# Side-chain replacements in a minibinder against a bacterial azoreductase

## The starting design and how it sat

The target was a bacterial FMN-dependent NADPH-azoreductase, and the binder was a helical miniprotein of 67 residues. All structures and binding changes described here were predicted by computation, not observed in an experiment.

Target sequence: MGMAIKVVGLGGSLRDGSQTERALRLALAGAESAGAETVAITGSDLVLPFYDASDVDRGPEAAQLVETLRTADGVIIASPGYHGALSGLVKNALDYIEDLRGDERPYLDGRAVGLASIAFGWQASVATLAQLRTITHSLRGWPTPLGGAINSAEVKFDEGGGCSSEKAEFTLRTIGAQVVEFARYRAGR

Starting binder sequence: MTFEEILKEALEKLKAIMKEPTDDAKLELFELFREYSYKAVVTGSKEEADAAEDLGYAMTEFYVKNR

The binder lay against the target with its second and third helices. On helix 2, Asp23, Lys26 and Leu27 covered a helical patch formed by target Phe182 and Tyr185. Binder Phe30, Glu31, Phe33 and Arg34 met the target loop running from Arg140 to Leu146, while Ser37, Tyr38 and Val41 reached the target helix carrying Thr134 and His137. On binder helix 3, Glu53 formed a salt bridge with target Arg133, Met59 rested on target Pro145, and Thr60 hydrogen-bonded to target Gln178.

Each step made one replacement in the best design so far, called the parent, and was judged against it.

## Step 1: Lys26→Leu

Binder Lys26, on helix 2, lay against the ring of target Tyr185. Taken alone, the Lys26→Leu variant was predicted to bind far less tightly than the parent.

No reliable bound arrangement emerged, so the leucine's contacts could not be read. Lysine can lay its long, flexible chain across an aromatic ring while keeping its charge in water, which a shorter, branched leucine may have been unable to imitate. Lys26 was kept.

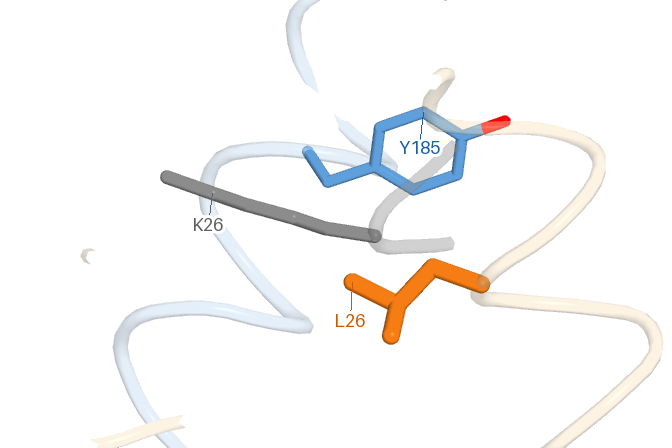
Lys26→Leu beside target Tyr185, with the old side chain in gray, the new one in orange and the target residue in blue. These views use one predicted model apiece and draw its polar contacts as dashes; some don't hold up in repeat predictions, and the text doesn't count them.

## Step 2: Arg67→Asn

Arg67, in the loop at the binder's C-terminus, only grazed target Glu181. With Arg67→Asn, the binder was expected to hold the target less avidly.

The asparagine brushed target Glu181 and Tyr185, and elsewhere binder Phe33 lost contact with target Arg133. Opposite charges attract even without close packing, so removing a positive charge near Glu181 was a plausible cause. The parent stayed unchanged.

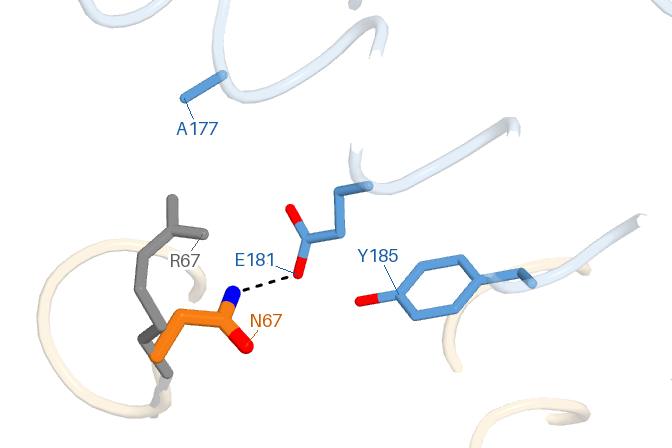
Arg67→Asn, shown with target Ala177, Glu181 and Tyr185.

## Step 3: Lys26→Ser

This step put a small, polar serine in place of the binder lysine that leaned on target Tyr185. In comparison to the parent, the binder carrying Lys26→Ser showed a large loss of predicted affinity.

Once again, the binder could not be placed with confidence. Since neither a hydrophobic nor a small polar residue substituted for lysine, its reach, its charge or both probably mattered. The serine was dropped.

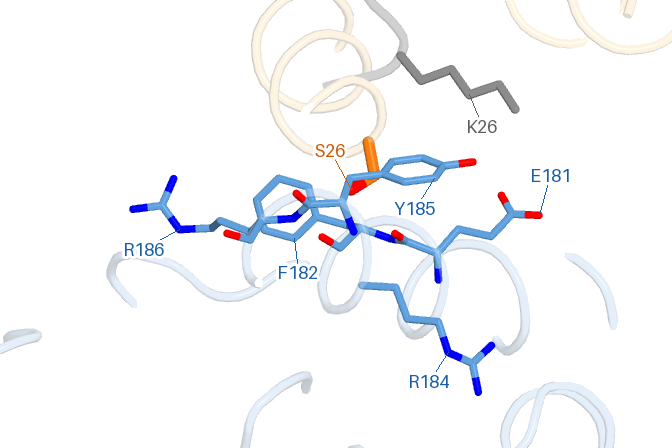
Lys26→Ser laid onto the parent's pose, with target Tyr185 and neighbors including Glu181, Phe182 and Arg186.

## Step 4: Arg67→His

The binder's terminal arginine, in glancing contact with target Glu181, was exchanged for histidine. Much weaker binding was computed for Arg67→His.

The histidine made no lasting contact with the target. Like asparagine, it is shorter than arginine, and it is mostly uncharged at neutral pH. Both results suggested a use for a long, positive side chain near Glu181, and Arg67 remained.

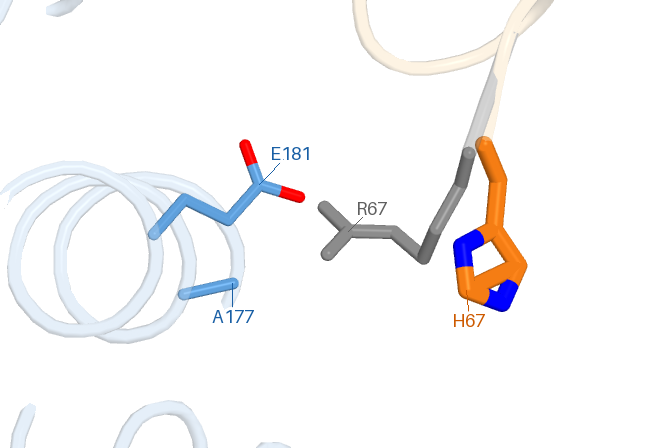
Arg67→His, shown with target Ala177 and Glu181.

## Step 5: Glu28→Lys

Glu28 sat on binder helix 2 without any persistent target contact, and lysine reversed its charge. Modelled binding improved greatly over the parent.

Lys28 did not engage the target either. Elsewhere, binder Tyr63 settled against target Glu181, and binder Phe33 lost contact with target Arg133. That same loss had accompanied the opposite outcome in step 2, so it was a poor guide. The contacts offered no clear explanation, although a change in charge balance or helix packing might have contributed. Glu28→Lys was carried forward in the new parent.

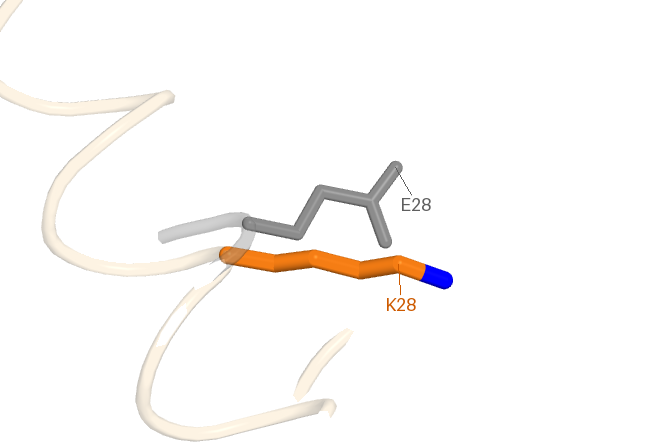
Glu28→Lys, with no target residue close enough to be drawn.

## Step 6: Leu27→Met

In this parent, Leu27 on helix 2 nestled against target Phe182 and Tyr185. When the binder carried Leu27→Met, its predicted affinity held about steady.

Methionine kept both contacts and also reached target Trp142. The aromatic patch seemed to accept either hydrophobic side chain, with the added contact perhaps offset by the cost of ordering a more flexible one. Leu27 was retained.

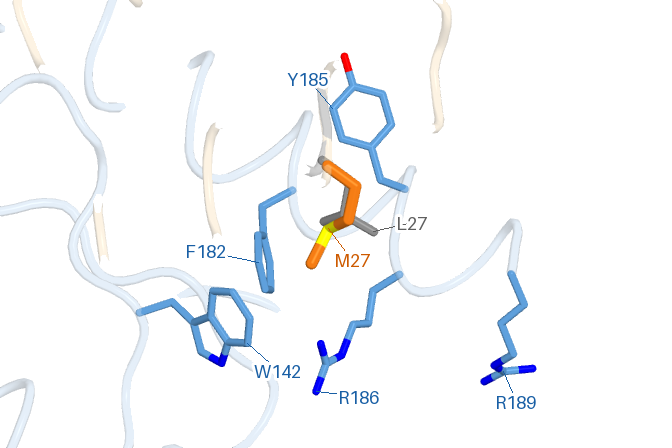
Leu27→Met among target Trp142, Phe182, Tyr185, Arg186 and Arg189.

## Step 7: Val41→Asp

Binder Val41, toward the end of helix 2, rested on target Thr134. On its own, Val41→Asp was predicted to loosen binding severely relative to the parent.

The aspartate still touched Thr134 and even added a hydrogen bond to it. Partly burying a carboxylate strips away water, however, and the new bond probably did not repay that cost. The replacement was discarded.

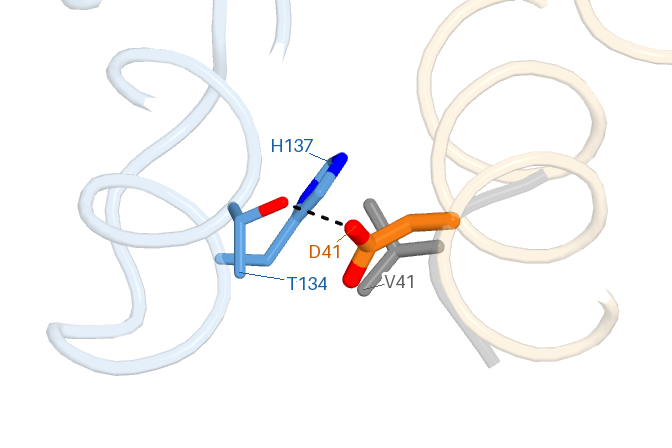
Val41→Asp, shown with target Thr134 and His137.

## Step 8: Thr60→Gly

Thr60, on binder helix 3, touched target Leu146 and hydrogen-bonded to target Gln178. With Thr60→Gly, the binder was expected to bind much less avidly.

Glycine only skimmed target Leu146, Phe170, Thr174 and Gln178, and a new contact between binder Tyr57 and target Lys167 did not compensate. The missing hydrogen bond and packing were likely causes, and glycine may also have destabilized the helix. Thr60 stayed.

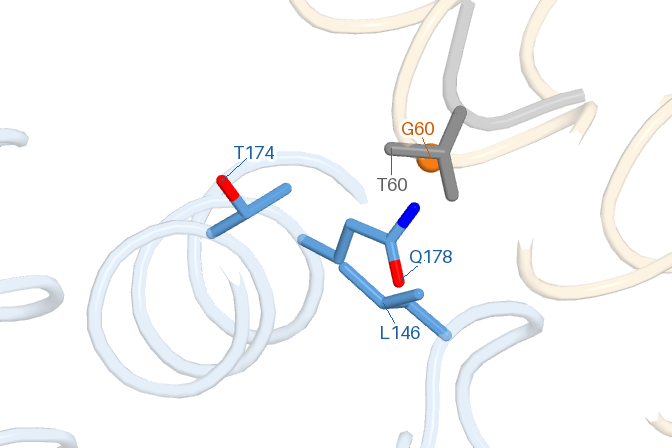
Thr60→Gly, shown with target Leu146, Thr174 and Gln178.

## Step 9: Ser37→His

Binder Ser37, on helix 2, formed a hydrogen bond with target His137. Compared with the parent, the Ser37→His binder showed a steep drop in computed affinity.

The new histidine pressed against target Arg133 and His137 and hydrogen-bonded to both, so the contacts alone did not explain the drop. A ring may have crowded a space suited to serine, or interfered with Arg133, the salt-bridge partner of binder Glu53. The parent kept its serine.

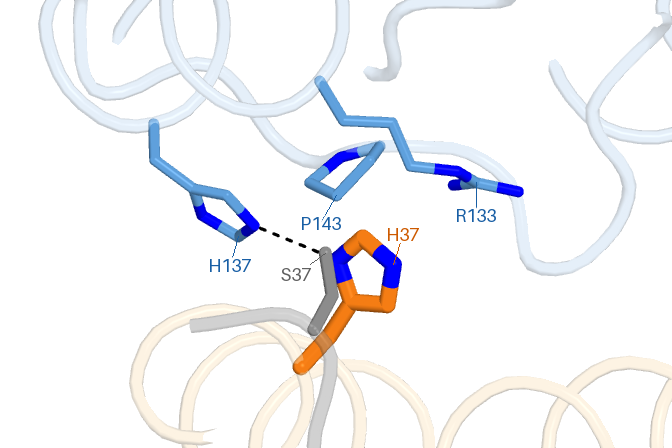
Ser37→His among target Arg133, His137 and Pro143.

## Step 10: Met59→Ile

Met59, on binder helix 3, lay against Pro145 in the target loop. For Met59→Ile, the calculation gave tighter binding.

Isoleucine touched the same proline and gained no new partner. Being branched and less flexible than methionine, it may have offered the rigid proline ring a firmer hydrophobic surface, with less freedom to lose on binding. Met59→Ile joined Glu28→Lys in the parent.

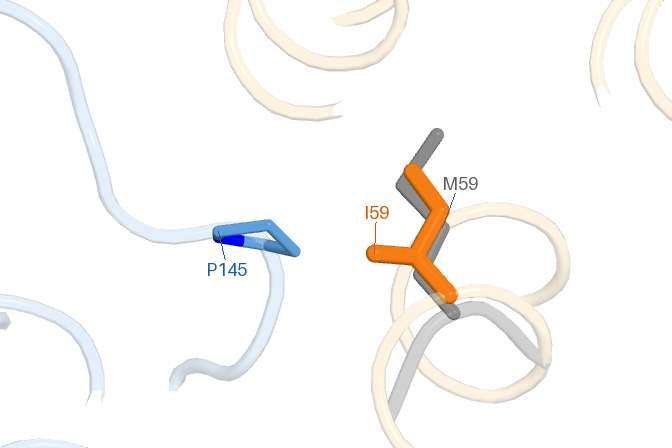
Met59→Ile beside target Pro145.

## Step 11: Phe33→Ile

Binder Phe33, on helix 2, spread across target Pro143, Thr144 and Pro145. With isoleucine in its place, predicted binding deteriorated sharply versus the parent.

The variant yielded no trustworthy pose, leaving the reason uncertain. Aromatic rings stack well against prolines, and the smaller isoleucine probably could not cover this stretch of loop in the same way. Phe33 was preserved.

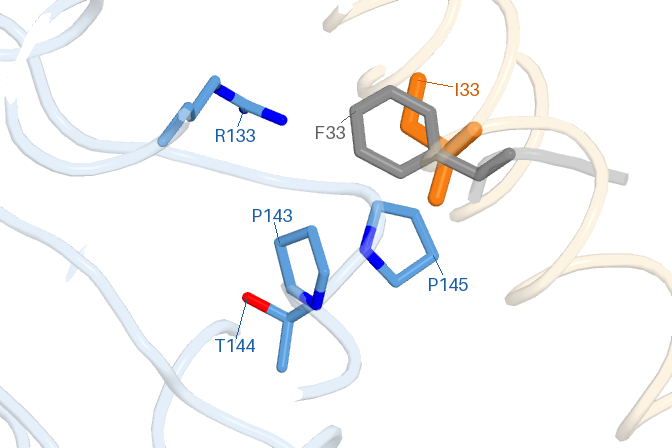
Phe33→Ile, shown with target Arg133, Pro143, Thr144 and Pro145.

## Step 12: Phe30→Tyr

Phe30, on binder helix 2, bridged target loop residues Thr144 and Pro145 and target helix residues Gln178 and Phe182. When the binder carried Phe30→Tyr, its expected affinity stayed about level.

Tyrosine kept the contacts with Pro145, Gln178 and Phe182, gave up Thr144, and hydrogen-bonded to the backbone of Gln178. The shared aromatic ring apparently did most of the work, while the other changes roughly cancelled. The tyrosine was not adopted.

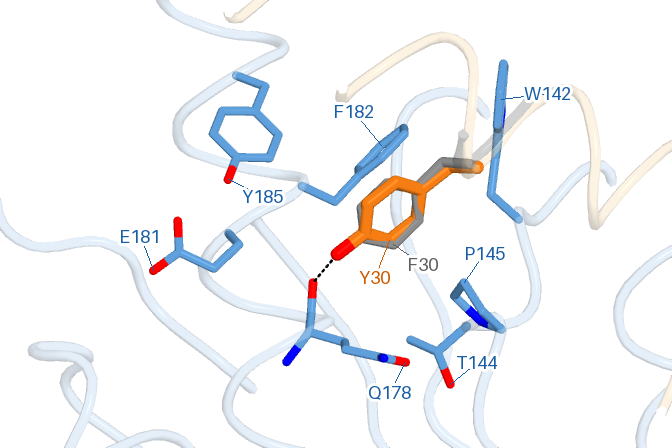
Phe30→Tyr among target residues including Thr144, Pro145, Gln178 and Phe182.

## Step 13: Tyr63→Leu

In this parent, Tyr63 on helix 3 made only light contact with target Gln178, Glu181 and Tyr185. Taken alone, Tyr63→Leu was predicted to tighten binding.

Leucine merely brushed Gln178, and binder Phe30 lost its contact with target Thr144, so added packing could not account for the gain. Perhaps a smaller, helix-friendly residue fitted the rim more easily than a bulky, poorly engaged ring. Tyr63→Leu was carried forward alongside Glu28→Lys and Met59→Ile.

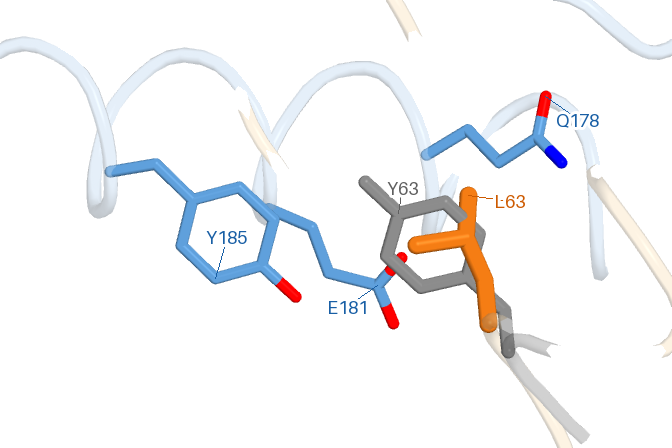
Tyr63→Leu, shown with target Gln178, Glu181 and Tyr185.

## Step 14: Gly56→Met

Binder Gly56, on helix 3, scarcely reached target Pro145. With Gly56→Met, the modelled binder held the target less avidly than the parent did.

Methionine lay against target Pro145 and Leu146, and binder Phe30 regained target Thr144, but binder Tyr57 lost its contact with Leu146. The added bulk may have displaced that neighbor, whereas glycine let the helix approach the loop closely. Gly56 was left in place.

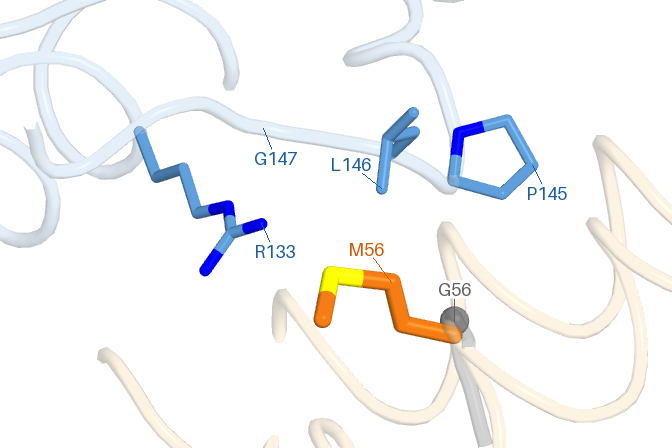
Gly56→Met, shown with target Arg133, Pro145, Leu146 and Gly147.

## Step 15: Thr60→Glu

Binder Thr60, still hydrogen-bonded to target Gln178, was exchanged for a longer, negatively charged glutamate. Relative to the parent, the variant showed a loss of predicted affinity.

Glutamate leaned on target Leu146 and Thr174 but made no hydrogen bond to Gln178. Glycine had also forfeited that bond, which supported its importance. The milder loss here might have reflected glutamate's packing, though the two steps had different parents. Threonine was again retained.

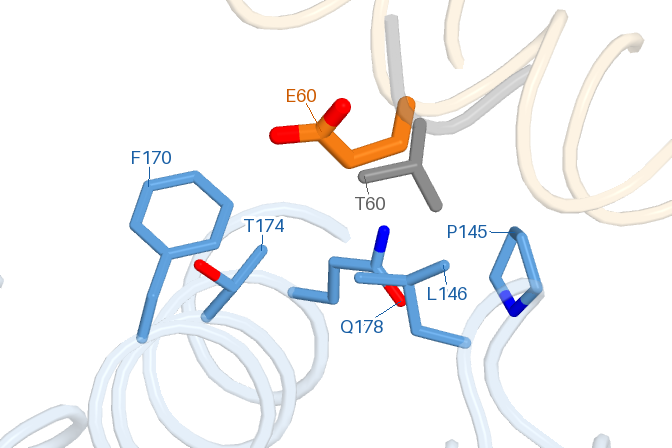
Thr60→Glu among target Pro145, Leu146, Phe170, Thr174 and Gln178.

## Step 16: Glu53→Asp

Glu53, on binder helix 3, paired with the positive charge of target Arg133. Essentially unaltered binding was computed for Glu53→Asp.

Although one methylene shorter, aspartate preserved the salt bridge. The long, flexible arginine could presumably adjust to either acid. With nothing gained, the parent kept Glu53.

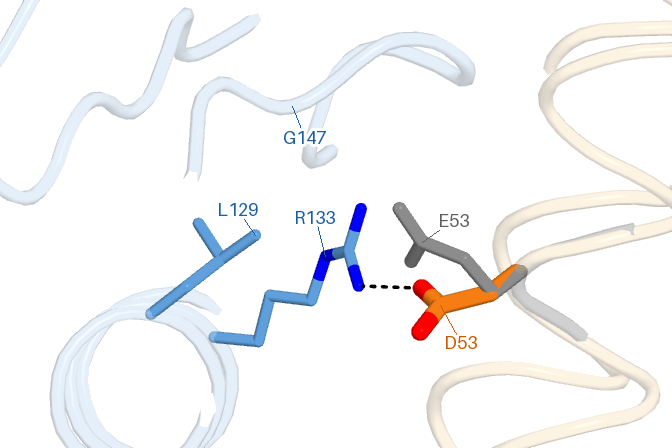
Glu53→Asp, shown with target Leu129, Arg133 and Gly147.

## Step 17: Arg34→Lys

Binder Arg34, on helix 2, hydrogen-bonded to the backbone of target Arg140 and Gly141 and lay along target Trp142. With lysine there, predicted binding held roughly steady versus the parent.

Lysine kept the Trp142 contact but lost the backbone hydrogen bonds. This suggested that a long, positive side chain against the tryptophan mattered more than those bonds, which water could replace. Arg34 stayed.

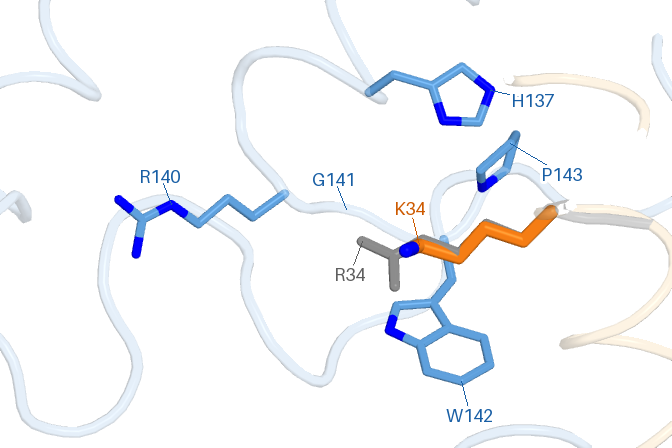
Arg34→Lys among target His137, Arg140, Gly141, Trp142 and Pro143.

## The resulting design

The best design overall carried Glu28→Lys, Met59→Ile and Tyr63→Leu. It was predicted to bind far more tightly than the starting design, and its interface was modelled with confidence. Most of the original contacts persisted. In addition, binder Tyr57 rested on target Leu146, and binder Arg67 formed a salt bridge with target Glu181.

Final binder sequence: MTFEEILKEALEKLKAIMKEPTDDAKLKLFELFREYSYKAVVTGSKEEADAAEDLGYAITEFLVKNR

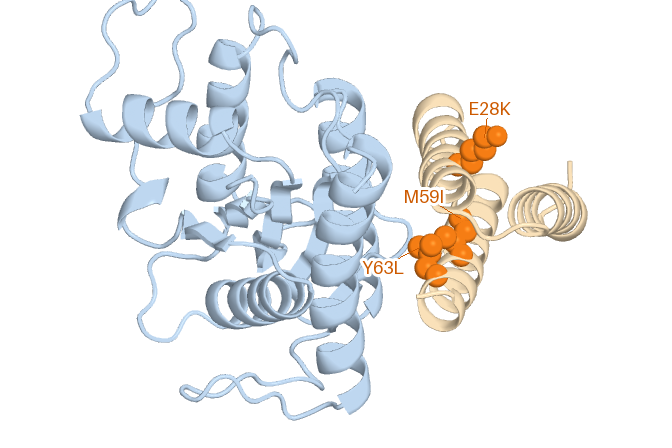
The whole final complex, with the target in pale blue, the binder in pale orange and the side chains of binder Lys28, Ile59 and Leu63 as orange spheres.

## What this target wants from a binder

The predictions favored a hydrophobic center around target Pro145 and Phe182. On the binder, that meant phenylalanine at 33, phenylalanine or tyrosine at 30, isoleucine over methionine at 59, and leucine or methionine at 27.

Around that center, they favored long, positive binder side chains: Lys26 against target Tyr185, arginine or lysine at 34 against target Trp142, and Arg67 near target Glu181. The small hydroxyl-bearing binder residues Ser37 and Thr60 suited hydrogen bonds to target His137 and Gln178, respectively, and either acid at binder position 53 served target Arg133. Lysine at binder position 28 and leucine at 63 were also preferred, for reasons the contacts left unclear.

The predictions disfavored shorter, uncharged residues at binder positions 26 and 67, isoleucine in place of the ring at 33, added bulk at 37 and 56, an acid at 41, and loss of the hydrogen bond from 60. Several of these variants gained contacts while losing predicted affinity, so a side chain's size and chemistry appeared to matter more than how many target residues it touched.